The starting design was an 88-residue minibinder that laid two helices against a helical face of the mixed lineage kinase domain-containing protein from Exidia glandulosa HHB12029. All structures and effects on binding described here were computed, and none was tested by experiment.

Target sequence, possibly a single domain of the protein: MSLSLGLAIASSAGDIAGQELTRSLTGIAEIILSAAEDIHIHKPAATALAHRVKETINVIVDAQTESGHTIISPEWKAALDDFKSVLIDIHHALDEIRQQSYLAQIIHRTRIATGIEDLSQRLKDAFAVLKVTFEV

Starting binder sequence: ESRISRIFRLILKTLRQLRAVYRALSRVRAALDAKKISLFAAGAGFDDDAVDRYENRIRALRRRKRRYRRLLRKLIRLLRRAQRRAAA

Folding the sequences together gives this model.
Amino acid sequence: MSLSLGLAIASSAGDIAGQELTRSLTGIAEIILSAAEDIHIHKPAATALAHRVKETINVIVDAQTESGHTIISPEWKAALDDFKSVLIDIHHALDEIRQQSYLAQIIHRTRIATGIEDLSQRLKDAFAVLKVTFEV
Amino acid sequence: ESRISRIFRLILKTLRQLRAVYRALSRVRAALDAKKISLFAAGAGFDDDAVDRYENRIRALRRRKRRYRRLLRKLIRLLRRAQRRAAA
């Protein structure tokens, strides 16, 4: 394979990975929002968290698009992995809440509220770390 | 190893410690809820040694969370300072 073709293949692989990341982040943001909208107790806090997820993902996607996918340092990958794990935890927590009956949500309302607050803090921290990796 | 790289490693370590604290909080809060439900079903009050132990554990975990979050913010500031000095 020629050097020119090898460079083209590597560039295409980077574009495909970036498109896949954008699709996966956008997809999880919509899933999180859908879960939050089905919650009865503390719905404003749950939907606020979901909207913050969407906002942070939009910033990440915009930064990746603007840079042409040149943000692939080991630091960025590590921060992104942590950010993804937080999104997975947010979805899991909201999904668990929405599967409870209205009465169960009232019974557990304090645990639900502190859980949502903790998830919001985790999102803020994960995004702050990620931002440092692409603002340089 | 550069100063920037060292600071970033400490950030990742702090994030891992925070994740462990959040997992512990989730488990202990669930256990406290379960204990309160059990006491309610038995017609008992919540002035129980186990409830006190769970609540004390939650308070300790929240203190640890606050300490790690403060450290994280300090490390982020140090990283930004190191980045600015390298760019100058």
């Amino acid at each position: 394979m020629s050097l020119s073709l090898g460079l083209a293949i590597a560039s295409s692989a980077g574009d495909i990975a970036g498109q896949e990341l954008t699709r996966s982040l956008t997809g999880i943001a919509e899933i999180i929002l859908s879960a939050a909208e089905d919650i009865h107790i503390h719905k404003p806090a749950a939907t606020a968290l979901a909207h913050r997820v969407k906002e942070t993902i939009n910033v990440i996607v915009d930064a990746q698009t603007e840079s042409g996918h040149t943000i692939i340092s080991p630091e960025w990958k590590a921060a992104l992995d942590d950010f993804k794990s937080v999104l997975i935890d947010i979805h899991h927590a909201l999904d668990e809440i929405r599967q409870q009956s209205y009465l169960a949500q009232i019974i557990h309302r304090t645990r639900i509220a502190t859980g949502i607050e903790d998830l919001s803090q985790r999102l803020k921290d994960a995004f702050a770390v990620l931002k440092v990796t692409f603002e340089v | 190893e550069s100063r920037i790289s060292r600071i970033f490693r400490l950030i990742l370590k702090t994030l891992r410690q925070l994740r462990a604290v959040y997992r512990a909080l989730s488990r202990v809060r669930a256990a406290l809820d379960a204990k309160k439900i059990s006491l309610f079903a038995a017609g008992a009050g919540f002035d129980d040694d186990a409830v006190d132990r769970y609540e004390n554990r939650i308070r300790a975990l929240r203190r640890r969370k606050r300490r790690y979050r403060r450290l994280l913010r300090k490390l982020i500031r140090l990283l930004r300072r190191a980045q600015r000095r390298a760019a100058a």

Target residues are labeled as such throughout, and all others belong to the binder. Helix 1 began with a hydrophobic cluster: F8 lay against target E75, V129 and T133, I11 and L15 also met target V129, and L12 rested on target A78. Farther along, R19 sat near the like charge of target R122, and Y22 lay across target D118 and R122. R29 leaned on target R111 and formed a salt bridge with target D118, while D33 paired with target R111 and hydrogen-bonded to target H108.

On helix 2, K65 and R69 formed salt bridges with target D118 and D125, respectively, and both met target Q121. L72, I76 and L79 followed along target D125, A128 and V132. This design was the first reference, and each variant was built from and compared with the reference then current.

The first variant carried R62K, and the predicted result was enhanced binding. Neither arginine nor lysine at this helix 2 position made a lasting contact with the target, and the positive charge was conserved, so the contacts did not explain the gain. The variant became the reference.

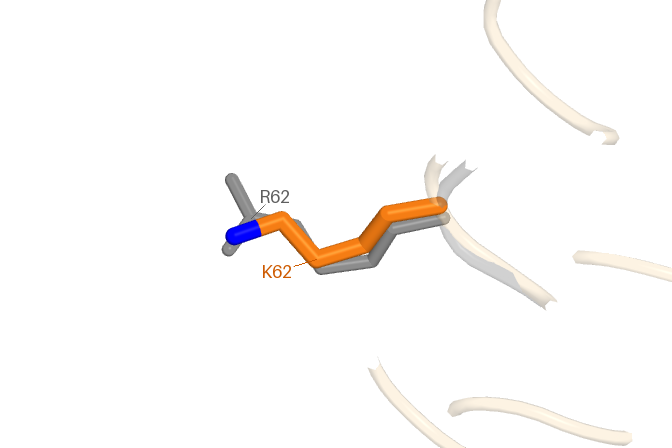
R62K, with no target residue near enough to be drawn; close-ups show the old side chain in gray, the new one in orange and target residues in blue. These views use one predicted model apiece and draw its polar contacts as dashes; the description keeps to bonds found in a majority of the models.

Y22F and N56A, when placed in the reference, seemed strongly unfavorable to modeled binding. Phenylalanine still lay against target D118 and R122, but lacked the hydroxyl through which Y22 had bonded to target Q121. Position 56 had no stable target contact in either form. Losing touch with target Q121 may have mattered in this background, although the substitutions were not separated and other contacts shifted: R23, for example, paired with target D89 while nearing the positive target R122. Neither substitution was kept.

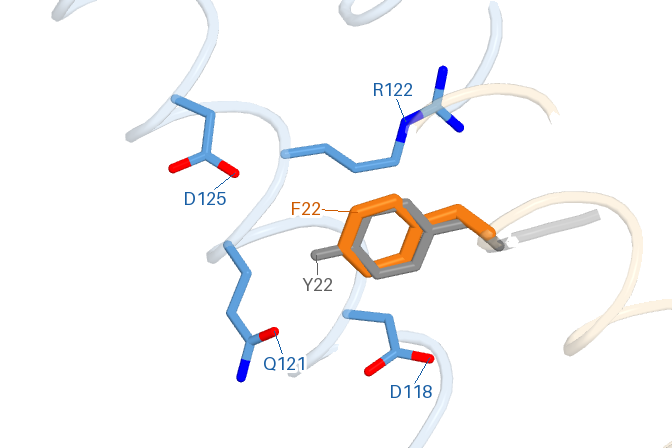
Y22F beside target D118, Q121, R122 and D125.

For F8L with I76L, the prediction was that binding fell sharply. F8 had spanned target E75, V129 and T133, and I76 had rested on target A128. The variant could not be placed reliably on the target, so its contacts were unknown. Leucine may have been too small to replace the aromatic ring, though the altered branching at position 76 could also have contributed. The reference was unchanged.

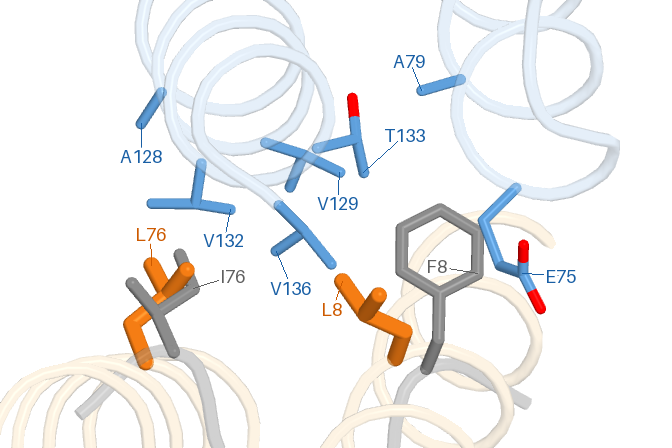
F8L and I76L with target E75, A79, A128, V129, V132, T133 and V136.

The binder was next changed by I11Y and R69Q, and a large impairment of predicted binding followed. In the reference, I11 touched target V129, while R69 lay along target Q121 and paired with target D125. No dependable binding geometry emerged for the variant. A bulky, partly polar tyrosine may have fitted poorly beside the target valine, but its effect could not be separated from that of R69Q. Both were discarded.

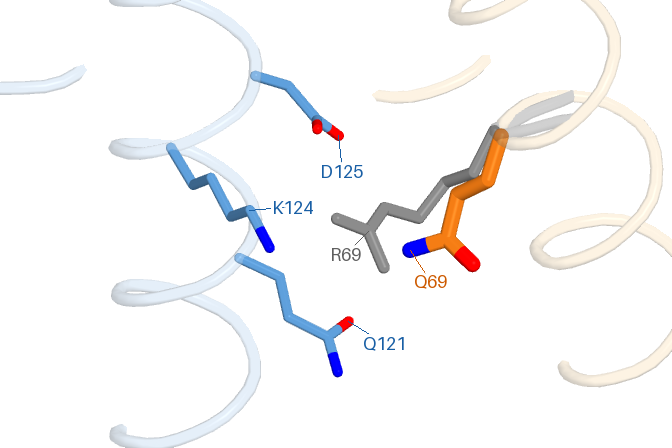
R69Q near target Q121, K124 and D125, with the variant laid onto the earlier design's pose.

Introduced together, Y22F and A60V appeared unfavorable to computed binding. F22 again stayed against target D118 and R122 without reaching target Q121, and position 60 made no persistent contact before or after. New salt bridges, from R19 to target D82 and from R23 to target D89, evidently did not compensate. The result pointed toward Y22F as a liability in this reference, without isolating it, and the pair was dropped.

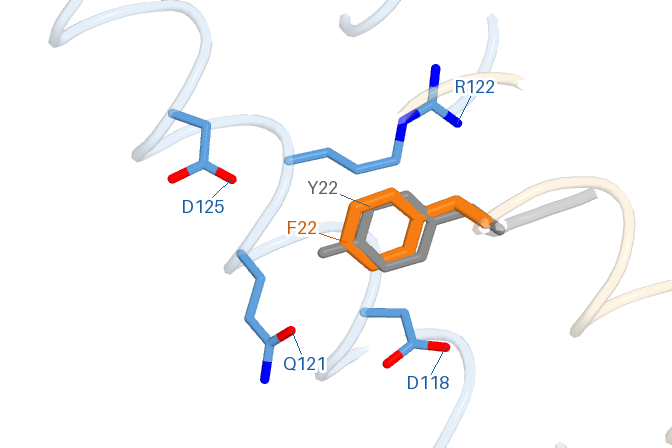
Y22F among target D118, Q121, R122 and D125.

The computed call for L25P was that binding dropped steeply. L25 had only grazed target D118, so little direct contact was at stake, yet the variant found no well-defined position on the target. Proline lacks the backbone amide hydrogen that a helix needs, and it probably distorted helix 1 between the interface residues Y22 and R29. Leucine was retained.

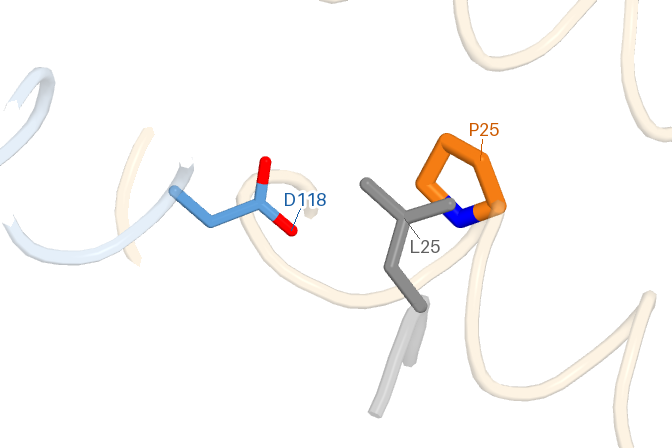
L25P next to target D118.

Another variant combined R19Y and L72H, and the modeled consequence was severely impaired binding. R19Y removed a positive charge near target R122, while L72H put a polar ring where leucine had lain against target D125. The resulting complex was too uncertain for its contacts to be read. Any relief of charge repulsion was apparently outweighed, but neither substitution could be singled out, and the reference stood.

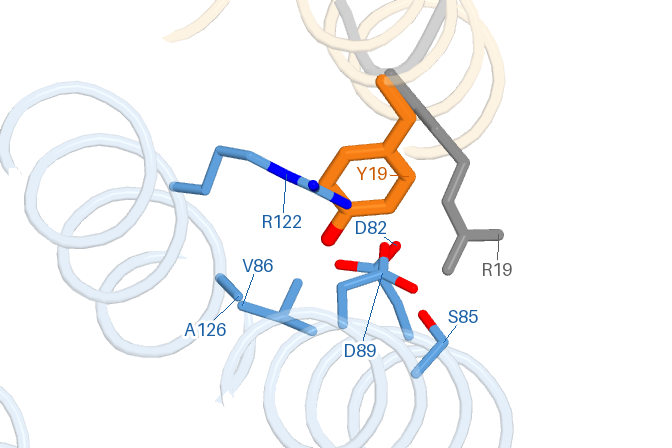
R19Y near target D82, S85, D89 and R122, with the variant superimposed on the earlier design's pose.

L15M and A30I, added to the reference, seemed favorable to predicted binding. Methionine preserved the contact of L15 with target V129 and also reached target D82. At the other end of the helix 1 interface, isoleucine settled against target R111, which alanine had scarcely reached. Longer nonpolar side chains plausibly filled space at both sites, since even charged target residues offer methylene groups for packing. The individual contributions were unresolved, and both substitutions entered the reference.

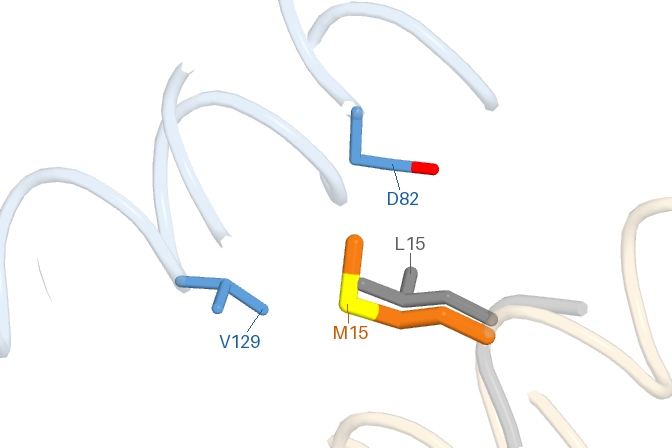
L15M with target D82 and V129.

With M15R and Y22F, the call was that predicted binding went down. R15 kept the contacts with target D82 and V129, added target D125 and A126, and formed a salt bridge with target D82. F22 lost the hydrogen bond to target Q121. The cost of burying a charge beside the target valine may have offset the added contacts, or Y22F may have accounted for the decline. M15 and Y22 stayed.

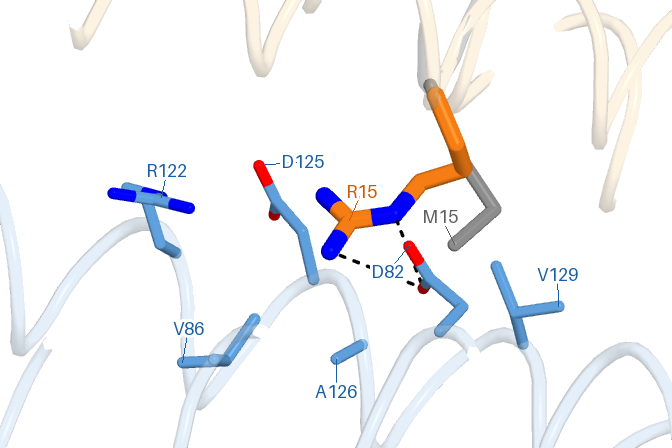
M15R amid target D82, V86, R122, D125, A126 and V129.

The binder then received R29L and Q83R, and what followed was an enhancement of computed binding. Leucine maintained the packing of R29 against target R111 and T114 but gave up the salt bridge to target D118. Position 83 exchanged a contact with target V136 for a hydrogen bond to the backbone of target V132, and I76 gained contact with target V129. A neutral side chain may have suited the neighboring target R111 better than another arginine, or R83 may have secured the end of helix 2. Both were carried forward.

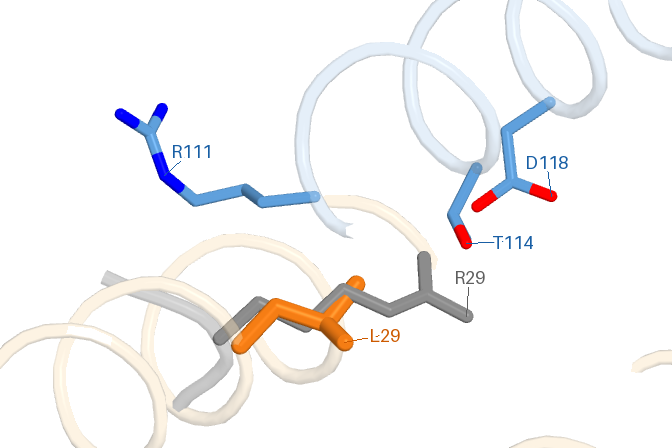
R29L alongside target R111, T114 and D118.

In this reference, M12L's reverse, L12M, together with L79Y appeared favorable to modeled binding. M12 remained on target A78 and extended to target D82, while M15 shifted from target D82 to target D125 and A126. Y79 met target V132 as leucine had, now with a broad ring, and I76 lost its contact with target V129. The flexible methionines may have shared the surface more effectively, although the tyrosine could equally have contributed. This variant became the reference.

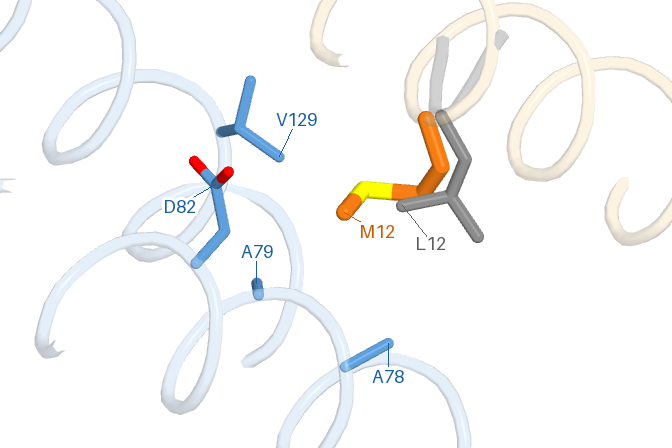
L12M with target A78, A79, D82 and V129.

For R69F with R80Q, binding was predicted to be lower. F69 lay against target D125 instead of pairing with its charge, and Q80 stayed on target V132 without the salt bridge that R80 had made to target E135. Y22 and K65 also lost their hydrogen bonds to target Q121, and I76 left target A128. The lost pairing at position 80 or a disturbance of helix 2 packing by the rigid ring could have been responsible. Neither substitution was adopted.

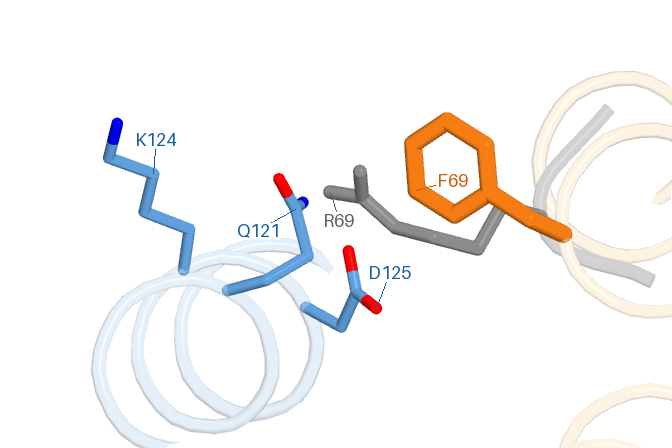
R69F beside target Q121, K124 and D125.

Changing the binder by I11F and I30D led to a large impairment of expected binding. F11 touched target V132 as well as target V129, but F8 lost its own contact with target V129, which suggested crowding in the hydrophobic cluster. D30 replaced nonpolar packing against target R111 with a salt bridge, an interaction that often yields little once both charges shed water. Either change could have caused the loss, and both were rejected.

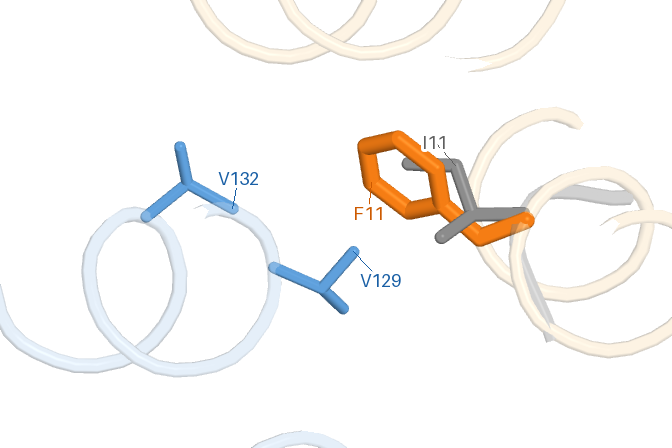
I11F next to target V129 and V132.

I11K and R80V, when placed in the reference, seemed highly unfavorable to predicted binding. Where isoleucine had sat against target V129, lysine only skimmed target V129, V132 and T133. F8 slipped from target V129 and T133 toward target A78. V80 still met target V132 but could not pair with target E135, and R19 lost a salt bridge to target D89 that was present in the reference. A charge at position 11 plausibly unsettled the hydrophobic cluster, though R80V may have added to the cost. The reference was kept.

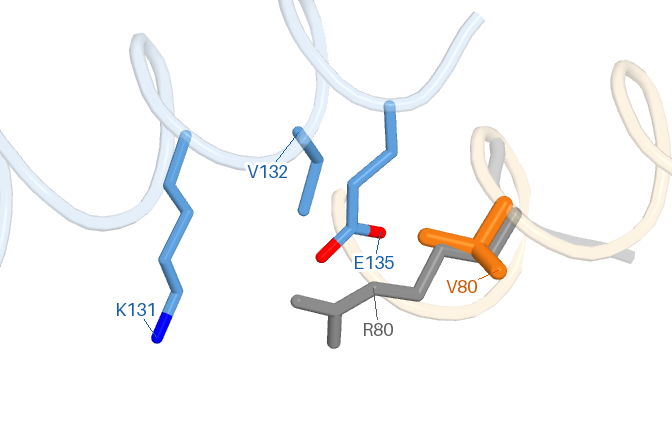
R80V with target K131, V132 and E135.

The call for L18N with Y79L was that modeled binding declined. Position 18 merely brushed target D125 in either form, and the restored L79 still met target V132. The differences lay elsewhere: F8 moved off target V129, R19 lost its pairing with target D89, and Y22 lost its bond to target Q121. Asparagine, a poor helix former, may have loosened helix 1, but a cost from removing the tyrosine ring was also possible. L18 and Y79 remained.

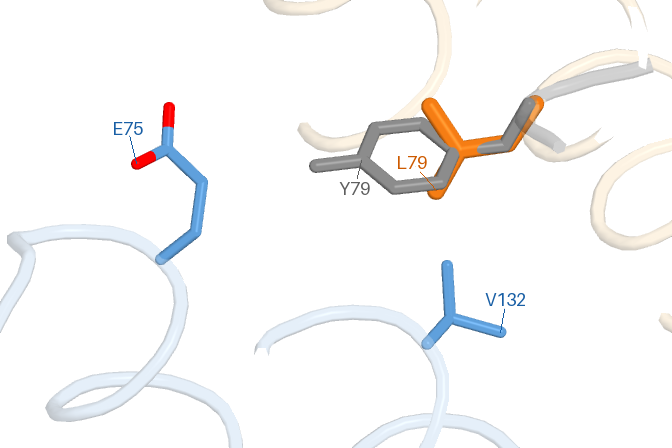
Y79L near target E75 and V132.

The binder was changed by R69I alone, with essentially no net effect on predicted binding. Isoleucine stayed against target Q121 but gave up the salt bridge to target D125. The hydrogen bonds from Y22 and K65 to target Q121 also disappeared, and R73 approached the like charge of target K124. Those polar links thus seemed dispensable or readily compensated here, so the missing salt bridge alone was unlikely to explain the earlier results with R69Q and R69F. The reference kept R69.

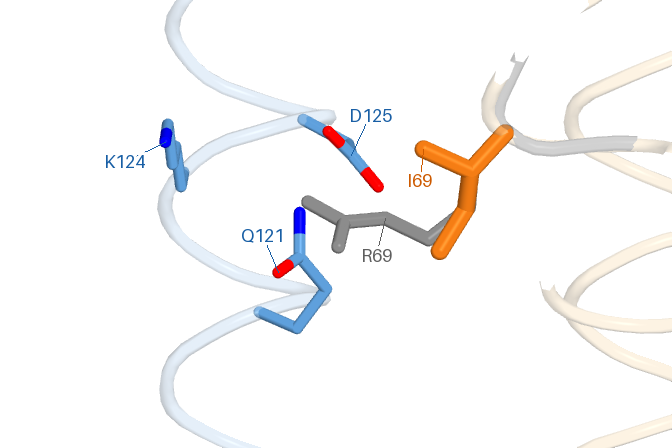
R69I alongside target Q121, K124 and D125.

Placed together in the reference, R19E and K65F appeared unfavorable to computed binding. R19 had bonded to target S85 and paired with target D89, whereas glutamate faced the negative charges of target D82 and D89. F65 lay against target Q121 and R122, forfeiting the lysine's salt bridge to target D118 and hydrogen bond to target Q121. I30 and I37 also lost contact with target R111 and I107, respectively. Both substitutions removed positive charge opposite acidic residues, a plausible cause of the decline, and neither was kept.

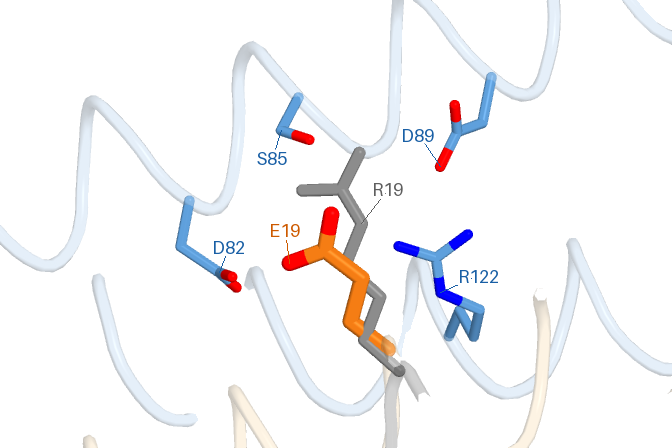
R19E among target D82, S85, D89 and R122.

When Y22F and N56A were applied again, now to the current reference, predicted binding was about flat. The hydrogen bond to target Q121 was lost as before, but this time the ring lay against that residue as well as target D118 and R122. Position 56 still had no stable target contact. The added packing may have made up for the hydroxyl, and the contrast with the earlier large loss indicated that the pair's effect depended on the rest of the binder. The reference did not change.

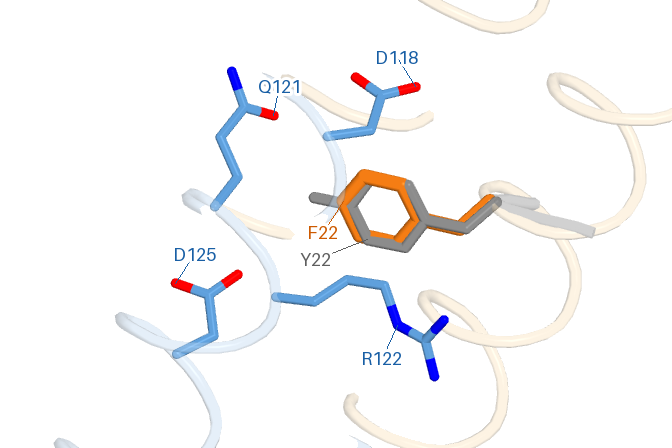
Y22F with target D118, Q121, R122 and D125.

The binder was altered by F8V and R83E, and the predicted consequence was greatly impaired binding. Valine retained the contact with target E75 but fell short of target V129 and T133. E83 lost the arginine's hydrogen bonds to the backbone of target V132 and E135, and brought a negative charge close to target E135. R80 also disengaged from those target residues, and R19 from target D89. Both helices probably lost their hold on this end of the site, though the substitutions were not tested separately. Both were discarded.

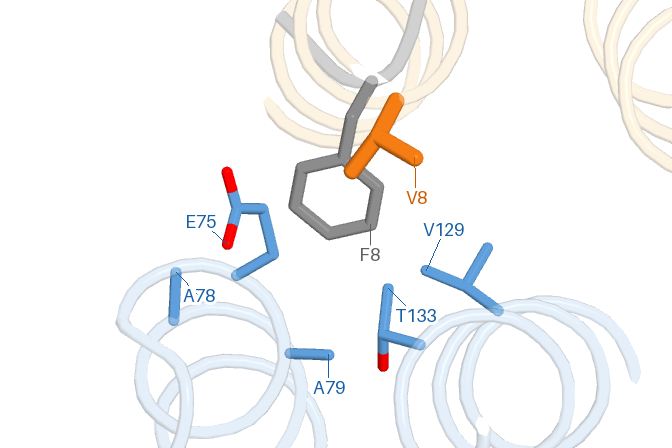
F8V beside target E75, A78, A79, V129 and T133.

The best design overall carried L12M, L15M, R29L, A30I, R62K, L79Y and Q83R. It was predicted to bind far better than the starting design, and its interface was modeled with confidence.

Final binder sequence: ESRISRIFRLIMKTMRQLRAVYRALSRVLIALDAKKISLFAAGAGFDDDAVDRYENRIRALKRRKRRYRRLLRKLIRLYRRARRRAAA

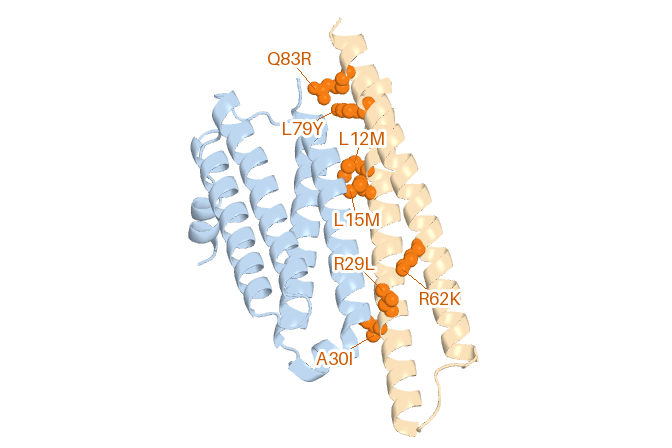
The whole final complex, with the target in pale blue, the binder in pale orange and side chains that differ from the start as orange spheres.

Taken together, the predictions favored a closely fitted hydrophobic cluster around target V129, with an aromatic ring at position 8, a compact aliphatic residue at 11 and flexible methionines at 12 and 15. L72, I76 and Y79 continued this surface along target D125, A128 and V132. Around target R111, the favored arrangement was nonpolar side chains at 29 and 30, with D33 supplying the opposite charge. Most of these preferences came from paired substitutions and were therefore inferences about individual positions.

The models also favored positive residues facing acidic or backbone groups: R19 at target D89, K65 at target D118, and R80 and R83 near target V132 and E135. Position 69 tolerated isoleucine, and tyrosine was the safer ring at 22, where phenylalanine was tolerated only in the final background. The changes to avoid, by these predictions, were smaller side chains at 8, aromatic or charged ones at 11, acidic ones at 19, 30 or 83, polar replacements for L18 or L72, and proline within helix 1.